A phenylalanine near the end of the target chain sits among side chains from all three binding loops of a nanobody. The target is an HTH cro/C1-type domain-containing protein from Clostridia. All structures and effects described here are computed predictions, and real binding may differ.

Target: MVDFGEKLKLLRKRSGLSQEQLAQRLGVTKGMVSSYETSMRMPSYPVLLKIAQLFHVSTDVLLGMESDERIDISGLTEKQKALVCDIITQFRESNG

Starting nanobody: QVQLVESGGGVVQTGDSLMLSCTVSGHTLSTLDMGWFRQTPRKQREFVAAISRNGRGAIYGNSVKGRFTVSRDNAKNMVYLRMNSLKPEDTAVYFCAVVDVTLEGDIIIIRPFYWGQGTQVTVSS

Co-folded model of the target and the binder:
Amino acid sequence: MVDFGEKLKLLRKRSGLSQEQLAQRLGVTKGMVSSYETSMRMPSYPVLLKIAQLFHVSTDVLLGMESDERIDISGLTEKQKALVCDIITQFRESNG
Amino acid sequence: QVQLVESGGGVVQTGDSLMLSCTVSGHTLSTLDMGWFRQTPRKQREFVAAISRNGRGAIYGNSVKGRFTVSRDNAKNMVYLRMNSLKPEDTAVYFCAVVDVTLEGDIIIIRPFYWGQGTQVTVSS
């Protein structure tokens, strides 16, 4: 299941738009934007294209169809896997 | 409100070096893991490099390993990609991105979730 509503909400907030402002740009009601963001409703295809154009993202990004980069390390030695694990720890280490 | 603006692209010759910059605003860079991706018209976006928020970890795509170096300057809110020994196949639009990096079993997963607008790099033969 694509988590479209959370992506739309993130894009809207990062662009500094209220739900009302986004609604005006998409030609829909504020209530419809709210329903999209809470995953109560998916937008029509024309509205989806407007969202993609407005935020300069592909429909693949919006629908969760973009490819993650996946790197298979199953062929590495245990020593090499331990080194990779140390590197990955740096991406999860945080002050908060 | 995070904004990523890439710069430093241009037209260069095979064998040249080039450094790309990504200016990060609207958020504290030191809290973000960052990556570089590239796109040609005929292919899906290709992973280039990722760097951890503290700068201590880096991951590179196989096609650029040994030639490209990712770095960051958190005080200046800047992420860099130094590209050495450029080839025509490095021609692409290069994007800075905020990424999430995990290890699930024996699979490293690099997931971009916010993108800059890109900068064009063209390498002439």

That phenylalanine is Phe91. Nearby, the nanobody's CDR3 pairs backbone to backbone with target Glu69, Ile71 and Ile73. Numbering is sequential along each chain, without an antibody scheme. Mutated residues are always the nanobody's, and the residues they touch are the target's. Each design is built on the current lead and compared with it.

## Design 1: D33E+L103F

Asp33 in CDR1 rests against Phe91, and Leu103 in CDR3 against Ile88. Is predicted binding lost with D33E+L103F? Yes, it declines. The model cannot place this nanobody reliably. Both side chains grow and may crowd the hydrophobic patch.

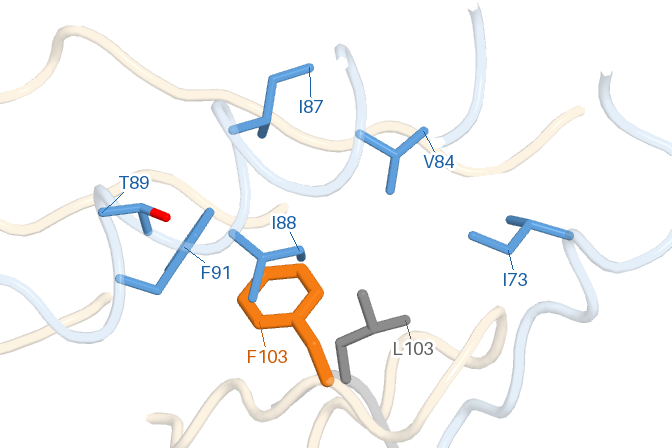
L103F overlaid on the earlier pose near target Ile88 and Phe91, with the old side chain gray, the new one orange and target residues blue. Throughout, dashed lines are the polar contacts of just the one model drawn; some don't hold up in repeat predictions, and the text doesn't count them.

## Design 2: S52G+G57E+F113R

In CDR2, Ser52 meets Gln90 and Phe91, which Gly57 grazes; Phe113 in CDR3 brushes Arg14. Which way does predicted affinity move with S52G+G57E+F113R? Downward. No dependable pose emerges. Putting charges near Phe91 and Arg14 could be costly, as could losing the serine contact.

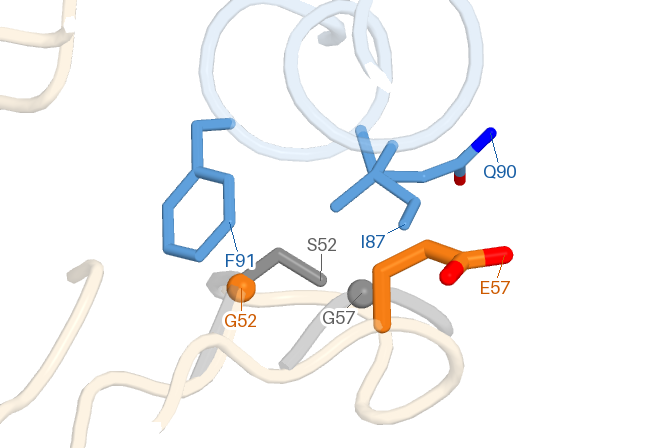
G57E and S52G overlaid on the earlier pose near target Ile87, Gln90 and Phe91.

## Design 3: L32S+D106N+R111S

Leu32 has no steady partner. Asp106 forms a salt bridge with Lys81, while Arg111 forms one with Asp68 but lies near Arg70. Is L32S+D106N+R111S predicted to bind worse? No, better, and it becomes the current lead.

Asn106 loses its salt bridge but keeps a backbone hydrogen bond to Ile73, and Ser111 hydrogen-bonds to Asp68. Relief of repulsion from Arg70 may help, though no mutation is tested alone.

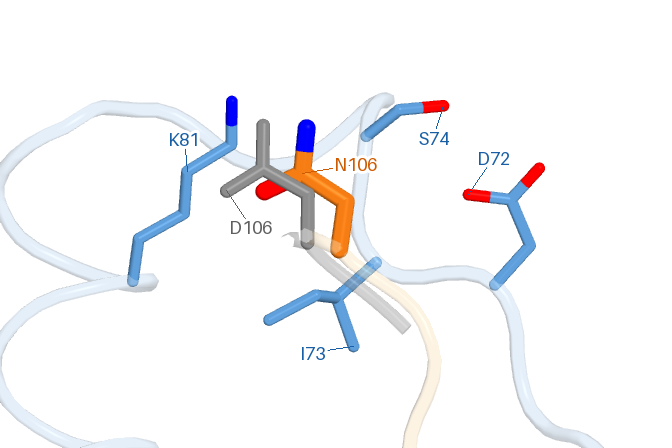
D106N near target Ile73, Ser74 and Lys81, with the old nanobody overlaid on the new pose.

## Design 4: P112L

Pro112 in CDR3 lies against Ser67. Is the modelled effect of P112L on affinity positive, negative or null? About null, so proline stays. Leucine only skims the surface, and new framework contacts with Glu69 may offset packing lost at Ile88 and Leu10.

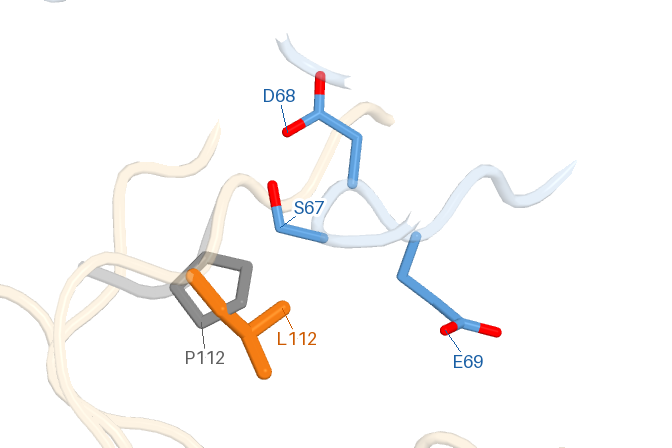
P112L near target Ser67, Asp68 and Glu69.

## Design 5: N54Y+I107Y+F113L

Asn54 hydrogen-bonds to Gln90, Ile107 lies on Arg70 and Asp72, and Phe113 now nestles among Lys7, Leu10, Leu11 and Val61. Does N54Y+I107Y+F113L tend to improve or spoil predicted binding? It tends to spoil it.

Tyr54 switches to Asn95 and Gly96, and Tyr107 keeps the same partners. Leu113 retains only Leu10, suggesting that the aromatic ring fills this site better.

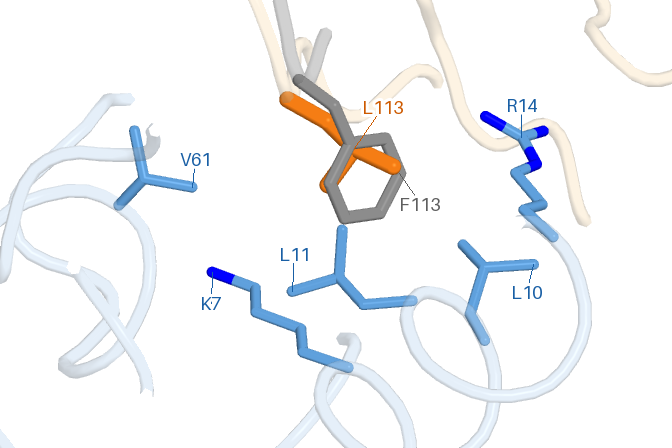
F113L near target Lys7, Leu10, Leu11 and Val61.

## Design 6: T102R

Thr102 in CDR3 lightly touches Ile88 and Arg92. What does T102R do to predicted affinity? It leaves it about unchanged, and the mutation is not kept. Arginine approaches Glu6 without forming a salt bridge.

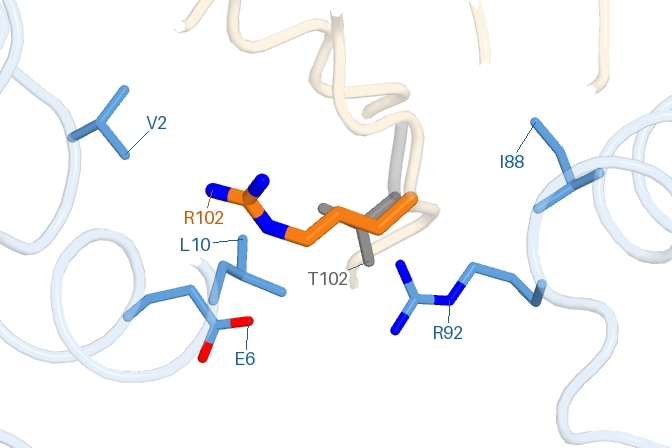
T102R near target Glu6, Leu10 and Ile88.

## Design 7: G57Y+I59L+V98D+S111E

Gly57 and Ile59 border Phe91, Val98 grazes Arg14, and Ser111 hydrogen-bonds to Asp68. Does modelled binding suffer with G57Y+I59L+V98D+S111E? Yes, it declines. The pose becomes uncertain. Glu111 could repel Asp68, but the other mutations may also contribute.

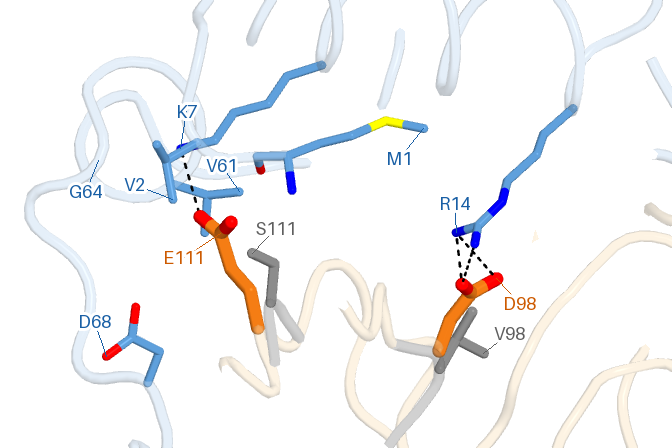
S111E and V98D near target Lys7, Arg14 and Asp68.

## Design 8: A50W+T102I+I108V+I110V

Ala50 touches Phe91, and Thr102 skims Ile88. Ile108 and Ile110 pair with the target's strand, with Ile108 also contacting Ile73, Val84 and Ile88. Where does predicted affinity go with A50W+T102I+I108V+I110V? Sharply downward. No convincing complex forms. Tryptophan may not fit beside Phe91, and the valines offer less hydrophobic surface.

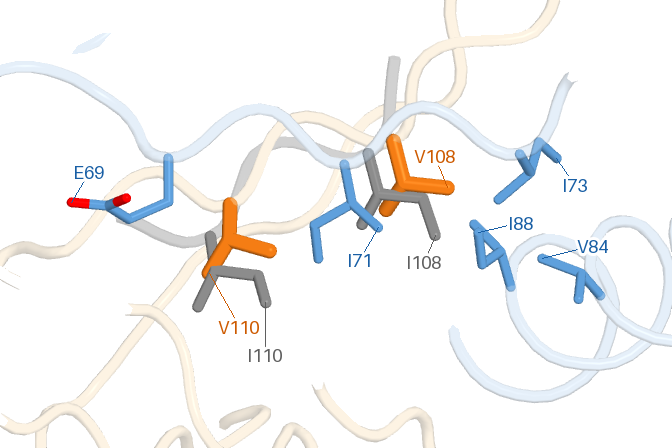
I108V and I110V near target Glu69, Ile71, Val84 and Ile88.

## Design 9: T102R+E104R

Thr102 makes only glancing contacts, while Glu104 touches Met1 and sits near the like-charged Glu6. Is T102R+E104R a worse binder in the model? No, it is better and becomes the current lead.

Arg102 forms salt bridges with Asp3, Glu6 and Asp68, and Arg104 with Glu6. Since T102R alone changes little, the gain probably comes from reversing the charge at 104, alone or together with Arg102.

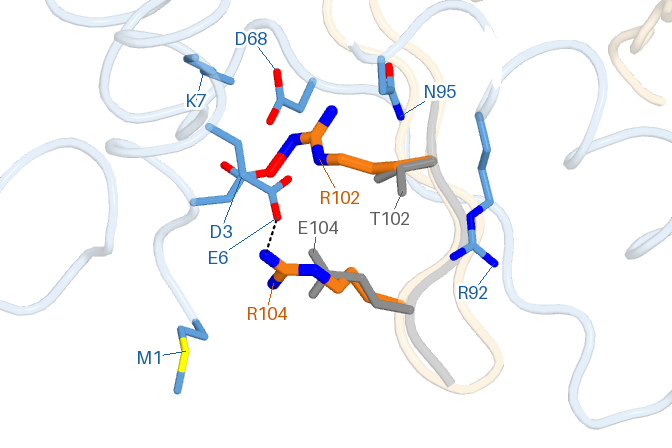
T102R and E104R near target Asp3, Glu6 and Asp68.

## Design 10: D33A+R102S+R104D+I107T

Asp33 contacts Phe91 and Ser94, both arginines engage the acidic patch, and Ile107 spans Arg70 and Asp72. Is the computed effect of D33A+R102S+R104D+I107T on affinity positive, negative or null? Negative. Ala33 still touches Phe91, but Thr107 loses Asp72. The arginine salt bridges vanish, plausibly the main cost.

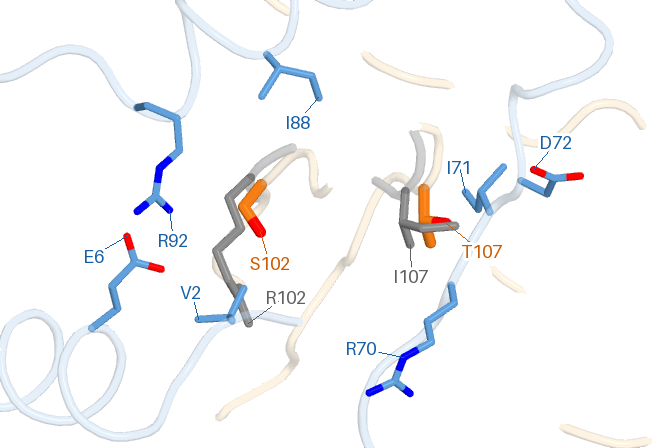
R102S and I107T near target Glu6, Arg70, Asp72 and Arg92.

## Design 11: D100W

Asp100 in CDR3 touches Leu10. Does D100W tend to help or harm predicted binding? It helps, and this design becomes the current lead.

Tryptophan lies across Asp3, Glu6, Lys7 and Leu10. Covering more of this helix while removing a negative charge near acidic residues likely outweighs the loss of Arg102's salt bridge to Glu6.

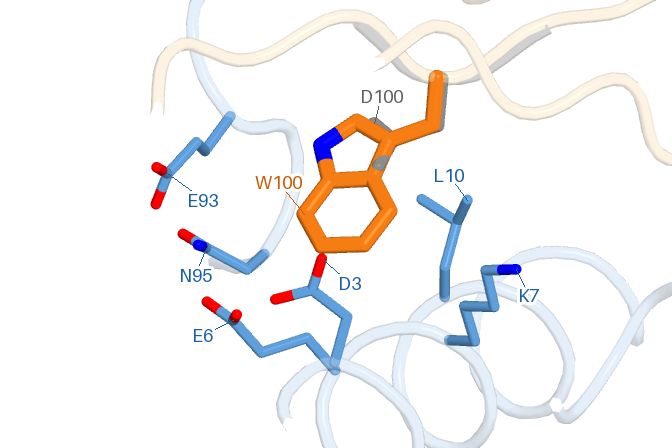
D100W near target Asp3, Glu6, Lys7 and Leu10.

## Design 12: R53Q+I110K

Arg53 in CDR2 brushes Arg92; Ile110 meets Glu69 through both packing and a backbone hydrogen bond. What does R53Q+I110K do to expected affinity? It lowers it greatly.

The nanobody shifts, Lys110 forms a salt bridge with Asp68, and Trp100 leaves Glu6, Lys7 and Leu10. The new charge pair seems a poor trade for the strand pairing at Glu69.

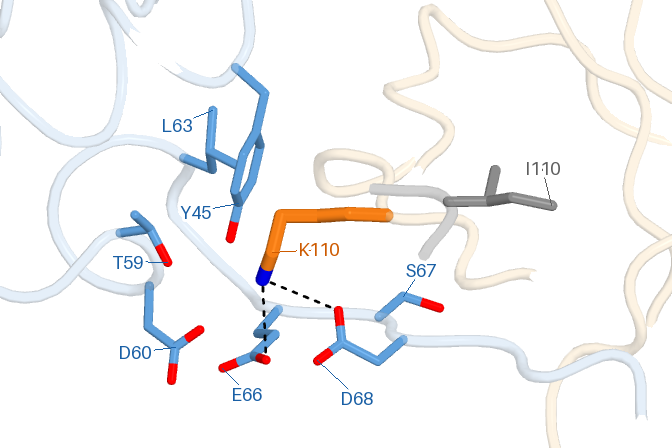
I110K near target Tyr45, Leu63 and Asp68, with the old nanobody overlaid on the new pose.

## Design 13: I51L+R102E+S111V

Ile51 grazes Phe91, Arg102 pairs with Asp3 and Asp68, and Ser111 also engages Asp68. Is predicted binding lost with I51L+R102E+S111V? Yes, it falls steeply. Leu51 behaves like isoleucine, but Glu102 finds no steady partner and Val111 touches Val2 instead. Losing these polar links to the acidic patch is the likely cause.

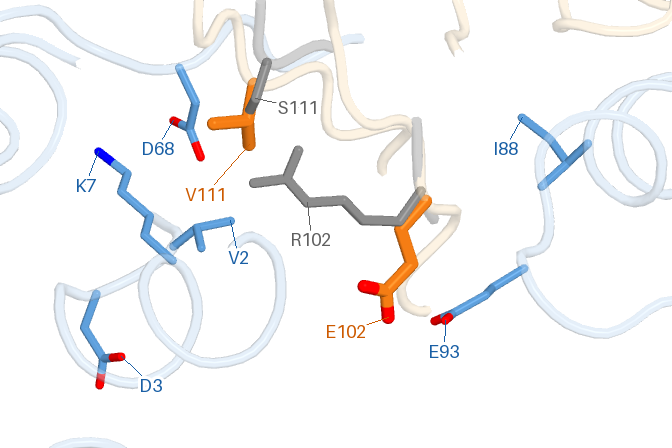
R102E and S111V near target Val2, Asp3 and Asp68.

## Design 14: I51V+V101L

Ile51 sits at the edge of Phe91, and Val101 directly against it. Which way does modelled affinity move with I51V+V101L? Far downward. Both residues lose Phe91, as do the nanobody's Asp33 and Ala50. The longer leucine may disrupt the close fit around the ring.

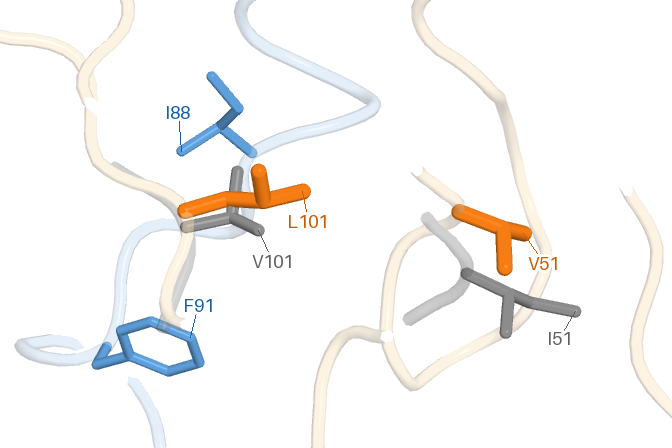
V101L and I51V near target Ile88 and Phe91.

## Design 15: R104E

Arg104 forms salt bridges with Asp3 and Glu6. Is R104E predicted to bind worse? Yes, far worse. Glutamate faces the same acids with a like charge, and the nanobody's Arg102 loses Asp68. This lone mutation is the clearest evidence that charge matters here.

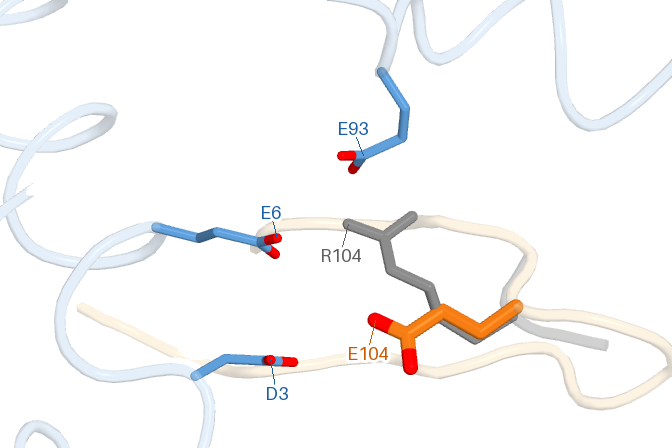
R104E near target Asp3 and Glu6.

## Design 16: L29F+I51V+N54Y+P112L

Leu29 in CDR1 has no steady contact, Ile51 skims Phe91, Asn54 hydrogen-bonds to Gln90, and Pro112 touches Ser67. Is the predicted effect of L29F+I51V+N54Y+P112L on affinity positive, negative or null? Positive, making this the current lead.

None of the new side chains makes a firm contact. Framework residues Phe37 and Arg45 gain Glu69, but that also happens with P112L alone, without benefit, so the contacts leave the gain unexplained. Val51 is tolerated here, which casts suspicion on V101L in design 14.

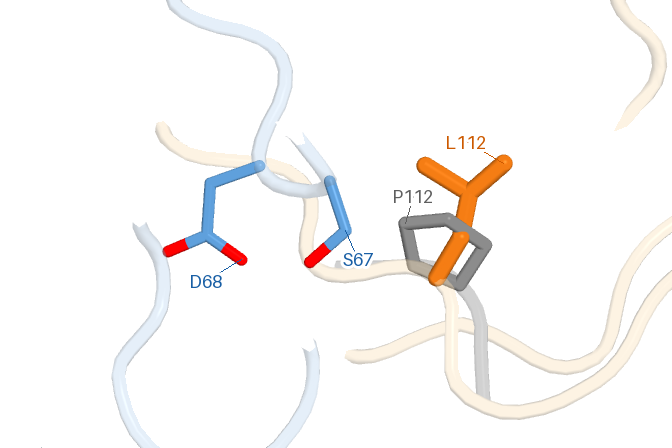
P112L near target Ser67 and Asp68.

## Design 17: N106L

Asn106 touches Ser74 and pairs with the backbone of Ile73. Does N106L tend to improve or spoil predicted binding? Seemingly neither, so asparagine stays. Leucine keeps both contacts and adds Lys81, suggesting that the backbone matters more than the side chain.

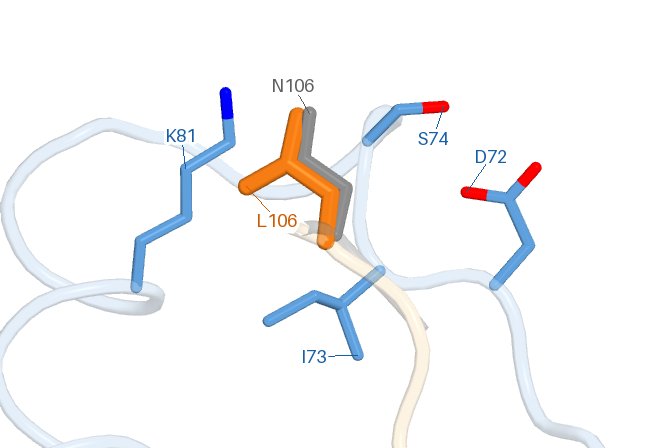
N106L near target Ile73, Ser74 and Lys81.

## What the predictions favor

Design 16 is the best overall, with a confidently modelled interface and far better predicted binding than the start. It carries L29F+L32S+I51V+N54Y+D100W+T102R+E104R+D106N+R111S+P112L.

Final nanobody: QVQLVESGGGVVQTGDSLMLSCTVSGHTFSTSDMGWFRQTPRKQREFVAAVSRYGRGAIYGNSVKGRFTVSRDNAKNMVYLRMNSLKPEDTAVYFCAVVWVRLRGNIIIISLFYWGQGTQVTVSS

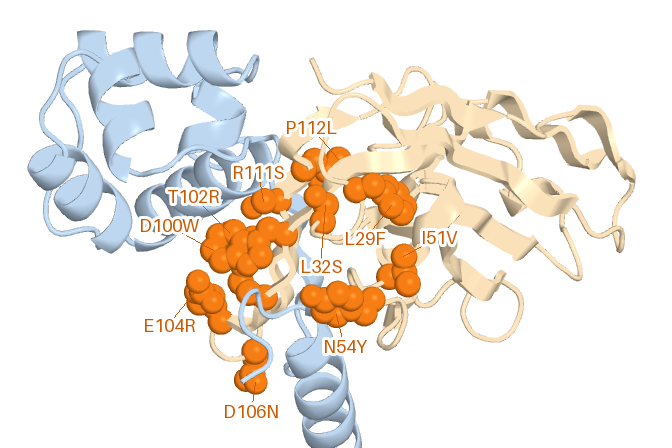
The final complex, with the target pale blue, the nanobody pale orange and side chains that differ from the start as orange spheres.

The predictions favor a compact cradle for target Phe91, built from nanobody Asp33, Ala50, Ser52, Ile59 and Val101. They also favor intact backbone pairing at nanobody positions 106, 108 and 110, with hydrophobic Leu103 and Ile108 against the target's Ile73, Val84 and Ile88 surface.

Around target Asp3, Glu6 and Asp68, the preferred nanobody residues are arginines at 102 and 104 and a small hydrogen-bonding serine at 111. Aromatic rings at 100 and 113 cover the helix bearing target Lys7 and Leu10.

Above all, the model argues against negative charge at 104. Designs with an acid at 102, a lysine at 110 or extra bulk around target Phe91 also fare poorly, although each carries other mutations too.